Side-chain swaps in a nanobody against a DUF1573 protein

The nanobody covered a mixed polar and hydrophobic surface of strands and loops on a DUF1573 domain-containing protein from Flavobacteriaceae. All structures, and the effect of each swap on binding, came from computation rather than measurement.

Target sequence: MKLKYILVSSLLLAFVFSMAQDKGSLVFDNTVCNYGTLKYGEYAECEFNFTNNGKSDLLINSVKSNSRSLTFKLTDSLILKNQKGKLIVIYDTNDEGPIRKTITIFSDGEPSVYTLSLKGRVLPKP

Starting nanobody: EVQLVESGGGLVQPGGSLRLSCAASGRTSITRSMGWYRQAPGKGRELVAGIYSNGGRTGYADSVKGRFTISRDNAKNTLYLQMNSLRPEDTAVYYCAFIHLLVSRNELDAETYWGQGTLVTVSS

Predicted structure:
């Protein structure tokens, strides 16, 4: 790389860093929750506790799953610096068999995406 | 639907005070979190103060701690921001935001409703 391009590249990088905004960042107490072995029709929930340990506030934009057997509860989507939050994941135990599901959390933080996992099994209908 | 109307902005000298209000109407019984954001010219929108639905906990950006106080009147569906010891760097358009959680099967989305903004200018 020619010297003038190296200098310009270094200046652009420094400029980008100086304009970067502080962002929130979630730290989860656990990223995997195991429901264990559940009876068909039993009430089942998993709990994911987290803290915004970043440099700014964080907004959770959405929580999505690859499974239609989940229902989410989230007390607050706005998580101020050093504040805690909780995601509750209710599993529909009319859906028999192995539980092996992924939850994706989208946010305006860094990282902007978090992945959580659910494990367990629902016994067959009696 | 939620509608938000901010008021209370204006021109004030450094060290002065202003009280912003945000009146909410419409579907307000499911409001989860409320906050005040600000946007200075050429800057991104930043959270200044937030108030949570569970127990009314509050939080503040470091730049305004000890000077700004967020509060709400649930009977009037109104959010307030008391701004004391104002500085020129507090000059911005201030927006209130109400955040709803929309829950469906396998999905939860945060829907943010914004007011029109109210200008606060801190200048000699």
């Amino acid at each position: 790389m020619k010297l003038k391009y190296i200098l310009v590249s270094s200046l652009l990088l420094a400029f980008v860093f100086s304009m970067a905004q502080d962002k929130g960042s979630l730290v989860f107490d656990n990223t995997v929750c195991n429901y264990g072995t559940l009876k068909y029709g039993e009430y089942a929930e998993c709990e994911f506790n987290f803290t915004n340990n970043g440099k700014s506030d964080l907004l959770i934009n959405s929580v999505k799953s690859n499974s239609r057997s989940l229902t989410f509860k989230l007390t607050d989507s706005l998580i101020l610096k050093n504040q805690k939050g909780k995601l509750i994941v209710i599993y529909d135990t009319n859906d028999e068999g192995p539980i092996r599901k992924t939850i994706t959390i989208f946010s305006d933080g860094e990282p902007s995406v978090y992945t959580l996992s659910l494990k367990g099994r629902v016994l067959p209908k009696p | 639907e939620v509608q938000l109307v901010e008021s209370g902005g204006g021109l004030v000298q450094p060290g002065g005070s202003l009280r912003l209000s945000c009146a909410a109407s419409g579907r307000t019984s499911i409001t989860r979190s409320m906050g005040w954001y600000r946007q200075a010219p050429g800057k991104g929108r930043e959270l200044v103060a937030g108030i949570y639905s569970n127990g009314g906990r509050t939080g503040y950006a470091d730049s305004v701690k000890g000077r700004f106080t967020i509060s709400r009147d649930n009977a009037k569906n109104t959010l307030y921001l008391q701004m004391n010891s104002l500085r020129p760097e507090d000059t911005a358009v201030y927006y209130c935001a109400f955040i709803h959680l929309l829950v469906s099967r396998n999905e939860l989305d945060a829907e943010t409703y914004w007011g029109q903004g109210t200008l606060v200018t801190v200048s000699s």

Numbering ran sequentially along each chain, without an antibody scheme. Each trial was built on the best design so far and compared with it.

1. In the N106W variant, predicted binding was far weaker than in the starting design. Asn106, in the binder's CDR3, had made backbone hydrogen bonds with target Ser65 and Leu70 and lain against Ser67 and Arg68. The variant could not be placed reliably, possibly because tryptophan was too bulky for so close an approach.

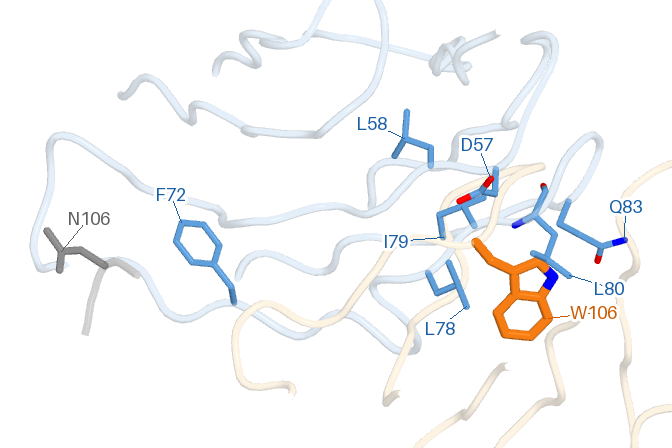
N106W laid onto the earlier design's pose, with the old side chain gray, the new one orange and target residues, including Leu78, Ile79 and Leu80, blue. These views use one predicted model apiece and draw its polar contacts as dashes; only those that persist from model to model count as bonds in the text.

2. For L108Y, the computed call was much worse. Leu108 in CDR3 had paired its backbone with target Val63 and nestled among Val63, Phe72 and Leu74. Tyrosine left the binding position uncertain, suggesting that its ring or hydroxyl fitted this hydrophobic patch poorly.

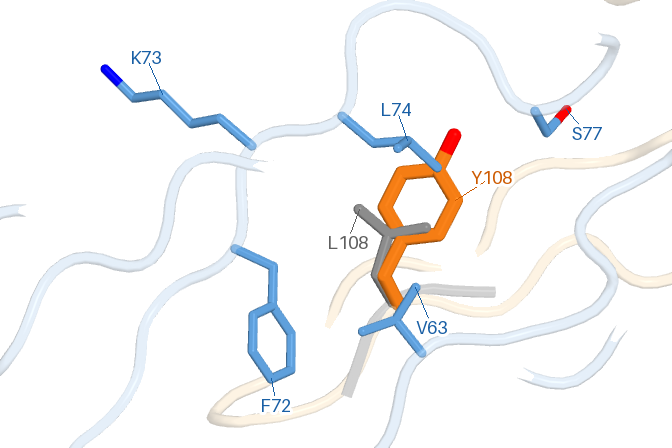
L108Y with target Val63, Phe72 and Leu74.

3. The predicted consequence of G59L was greatly weakened binding. The binder's Gly59, in CDR2, had only grazed target Leu80, and the variant had no dependable placement. Crowding or backbone strain was possible, but so faint a contact did not explain the loss.

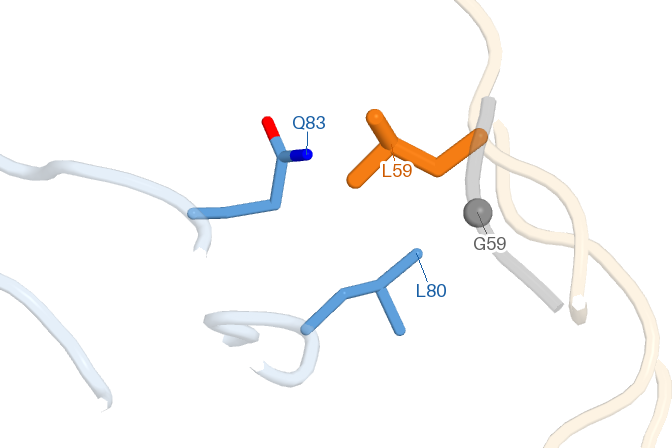
G59L with target Leu80 and Gln83.

4. N106G was a predicted gain for binding and became the best design so far. Glycine kept the backbone bonds with target Ser65 and Leu70 while giving up the contacts with Ser67 and Arg68. Binder Arg105 and Glu107 gained salt bridges to target Asp92 and Lys64, and binder Arg32 bonded to the target's Thr75 backbone, although binder Ser33 lost touch with Asp76 and Leu78. Removing the side chain probably let CDR3 settle more favorably.

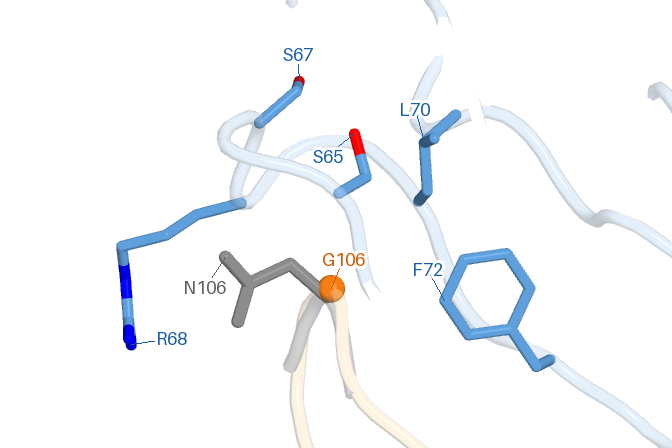
N106G with target Ser65, Ser67, Arg68 and Leu70.

5. In the S104W variant, modelled binding was weaker than in the best design so far. Ser104 in CDR3 had brushed target Leu70, whereas tryptophan found no lasting partner. Binder Gly106 gained a hydrogen bond to target Ser65, so the contacts left the decline largely unexplained.

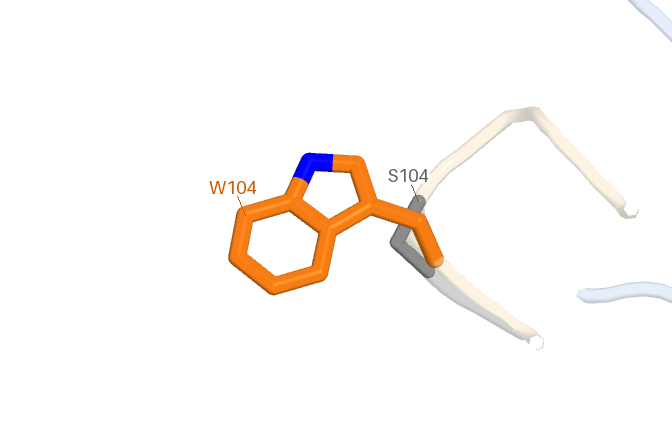
S104W, with no target residue near enough to be drawn.

6. L108F drew a much worse computed call. As with tyrosine, the binder's leucine contacts with target Val63, Phe72 and Leu74 gave way to an uncertain placement. Because phenylalanine has no hydroxyl, the size or flat shape of the ring was the likelier problem in both trials.

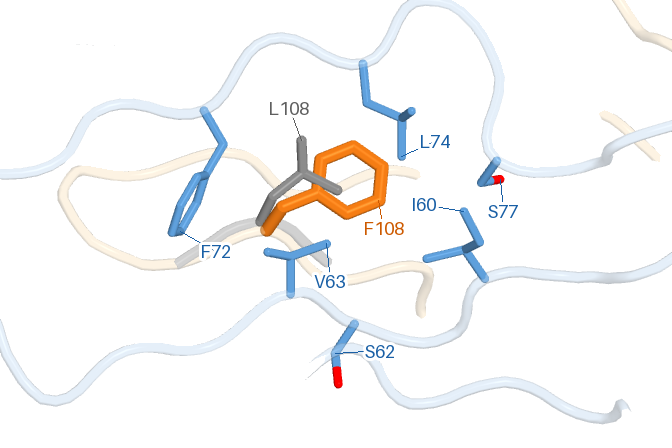
L108F with target Val63, Phe72 and Leu74.

7. The expected consequence of I99F was strengthened binding, and the swap was carried forward. In the preceding design, Ile99 in CDR3 had touched only target Leu78, whereas phenylalanine reached both Leu59 and Leu78. Binder Gly106 also gained a bond to target Ser65, while framework Leu47 lost contact with Leu78. The ring plausibly covered the two hydrophobic side chains more fully.

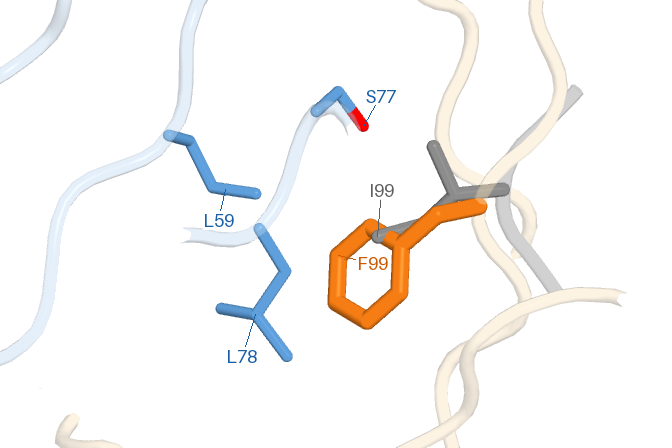
I99F with target Leu59, Ser77 and Leu78.

8. R32D amounted to a predicted loss for binding. Arg32 in CDR1 had only skimmed target Thr75 in this design, and aspartate made no consistent contact. A negative charge near the target's Asp76 may have been unfavorable, although the contacts did not show this.

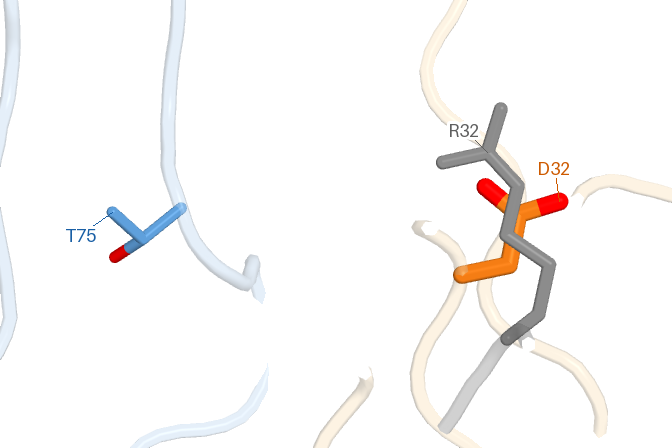
R32D with target Thr75.

9. In the L101V variant, predicted binding was about as strong as in the best design so far, which stayed unchanged. Leu101 in CDR3 had rested on target Leu74, while the shorter valine met Leu74 and Ser77 only lightly. Close packing here appeared to matter little.

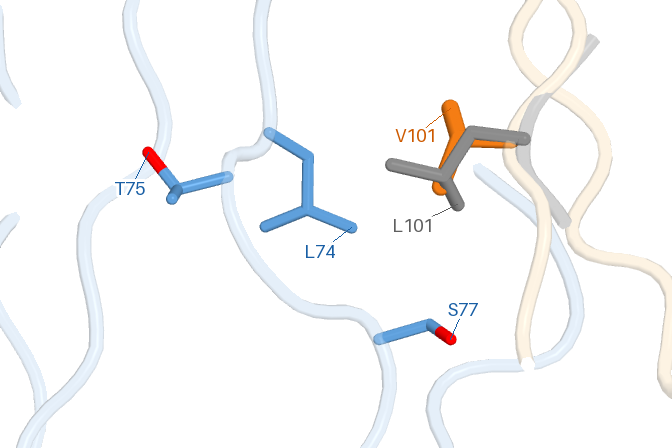
L101V with target Leu74, Thr75 and Ser77.

10. For R105Q, the computed call was no real difference, and the swap was not kept. Glutamine preserved this CDR3 position's contact with target Arg68 but lost the salt bridge to Asp92. The bridge may have been worth little, or its loss offset by removing a positive charge beside Arg68.

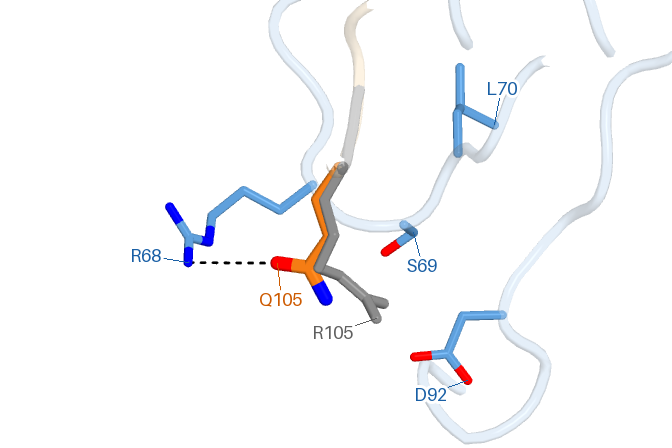
R105Q with target Arg68 and Asp92.

11. The modelled consequence of S33A+N54R was stronger binding, making this the best design so far. In CDR1, Ser33 had been hydrogen-bonded to target Asp76, and alanine instead leaned on Leu78. Position 54 in CDR2 had no persistent contact before or after. Binder Glu107 gained packing against target Lys64, while binder Ser53 lost its bonds to Asp76. Added hydrophobic contact or longer-range attraction to Asp76 could have helped, but neither swap was tested alone.

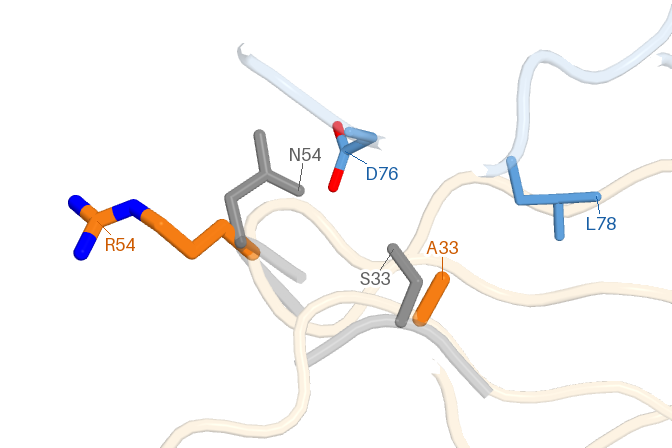
S33A+N54R with target Asp76 and Leu78.

12. R57A+R105P came out as a predicted loss for binding. Arg57 in CDR2 had hydrogen-bonded to and lain along target Gln83, whereas alanine just reached Gln83 and Leu80. Proline at binder position 105 still touched target Arg68 but lost a hydrogen bond to its backbone and the bridge to Asp92. Since glutamine had been tolerated there, the lost Gln83 bond or proline's rigidity seemed likelier causes than the missing bridge.

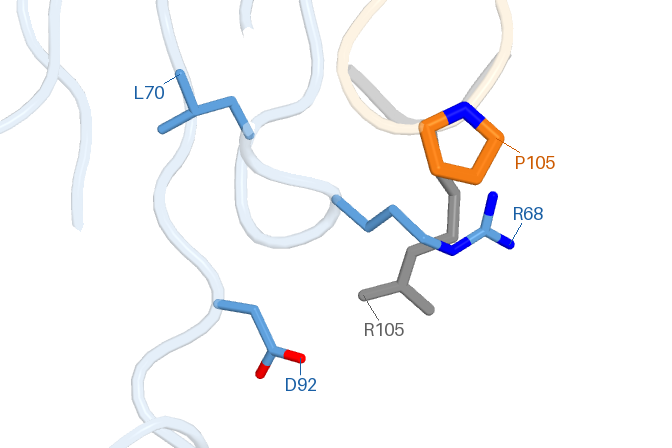
R105P with target Arg68, Leu70 and Asp92.

13. In the Y52V+R105P variant, expected binding was far weaker than in the best design so far. Tyr52 in CDR2 had contacted target Asp76, Leu80 and Gln83 and hydrogen-bonded to the backbone of Leu78 and Leu80. Valine retained only the packing against Asp76 and Leu80. Proline behaved as before, and binder Glu107 lost its packing against Lys64. The steeper fall than in trial 12 suggested an important role for tyrosine, without isolating it.

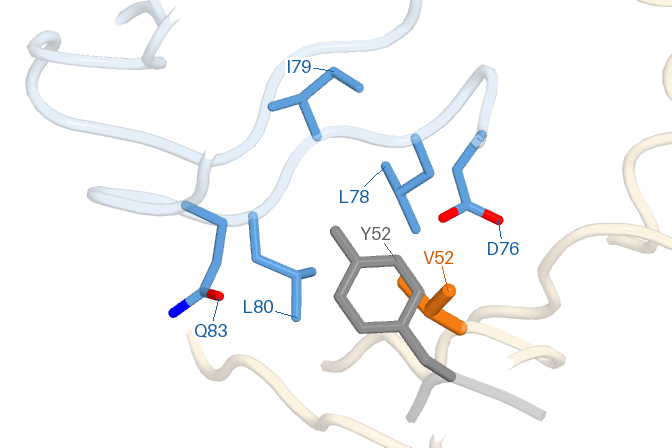
Y52V with target Asp76, Leu78, Leu80 and Gln83.

14. L101I received a computed call of essentially no difference and was not adopted. The binder's leucine now touched target Leu74 and Ser77, and isoleucine added Asp76. Together with the valine result, this suggested a position tolerant of different aliphatic shapes.

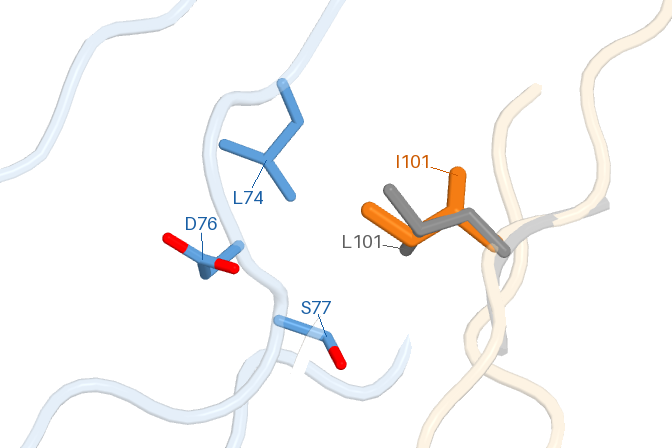
L101I with target Leu74, Asp76 and Ser77.

15. The predicted consequence of R32D, retried on the newer design, was greatly weakened binding. Binder Arg32 now hydrogen-bonded to the backbone of target Leu74 and Thr75. Aspartate bonded to Ser77 instead and sat near the like-charged Asp76, while binder Tyr52 and Glu107 lost packing against Gln83 and Lys64. Repulsion and the loss of a better-engaged arginine may explain the larger penalty than in trial 8.

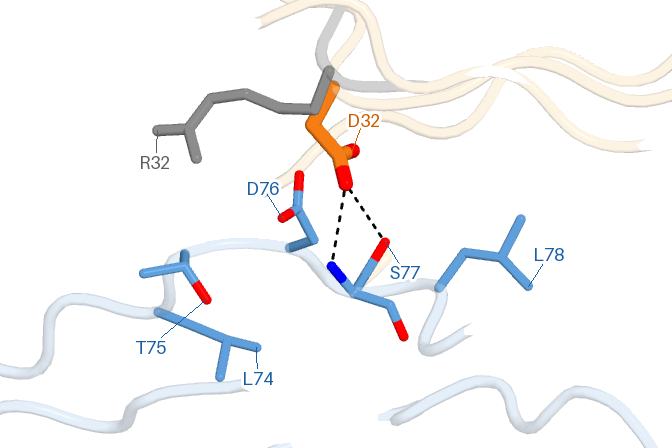
R32D with target Leu74, Thr75, Asp76 and Ser77.

16. A110V registered as a modelled loss for binding. Like alanine, valine at this CDR3 position paired its backbone with target Asn61 and lay against it, and it also reached Ser77. The contacts offered no clear explanation, though a branched side chain may have crowded the pairing.

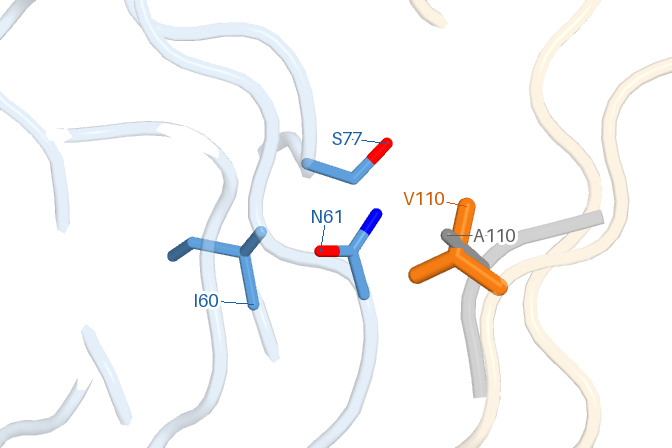
A110V with target Ile60, Asn61 and Ser77.

17. In the R32D+A110V variant, predicted binding was weaker than in the best design so far. Binder Asp32 again traded the Leu74 and Thr75 bonds for target Ser77, while Val110 kept Asn61 and added Ile60 and Ser77. Binder Arg57 gained a salt bridge to target Asp76, but Tyr52 lost contact with Gln83 and Phe99 with Leu78. The new bridge may have softened the penalty relative to R32D alone.

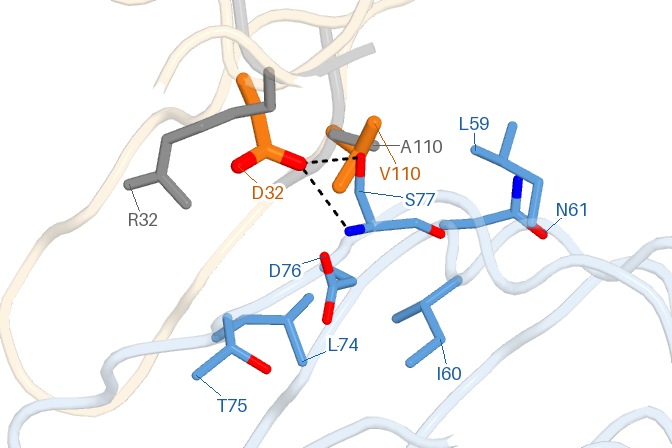
R32D+A110V with target Ile60, Asn61, Thr75, Asp76 and Ser77.

The best design overall came from trial 11 and carried S33A+N54R+I99F+N106G. It had a confidently modelled interface and was predicted to bind far better than the starting nanobody.

Final nanobody: EVQLVESGGGLVQPGGSLRLSCAASGRTSITRAMGWYRQAPGKGRELVAGIYSRGGRTGYADSVKGRFTISRDNAKNTLYLQMNSLRPEDTAVYYCAFFHLLVSRGELDAETYWGQGTLVTVSS

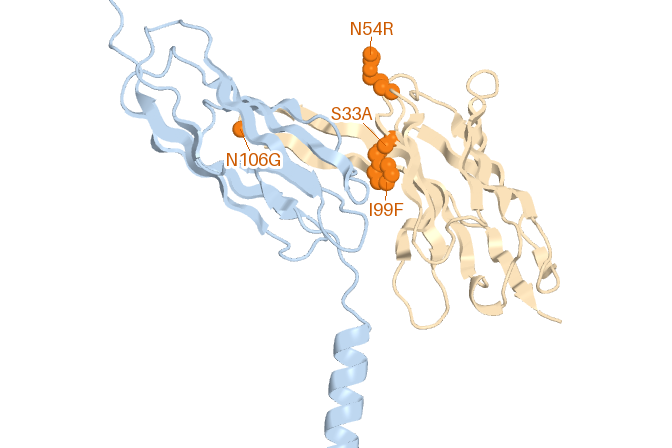
The whole final complex, with the target pale blue, the binder pale orange and side chains that differ from the start as orange spheres.

The predictions favored a CDR3 that paired its backbone with target Asn61, Val63, Ser65 and Leu70, using glycine at binder position 106 and alanine at 110. They favored leucine at 108 against target Val63, Phe72 and Leu74, and phenylalanine at 99 across Leu59 and Leu78. Around the target's Leu74 to Gln83 stretch, they supported the binder's Arg32 and, less directly, Tyr52, Arg57 and the Ala33 and Arg54 pair. Positions 101 and 105 tolerated modest changes. The choices to avoid were aromatic rings at 104, 106 or 108, leucine at 59, valine at 110 and aspartate at 32, with proline at 105 suspect but never tested alone.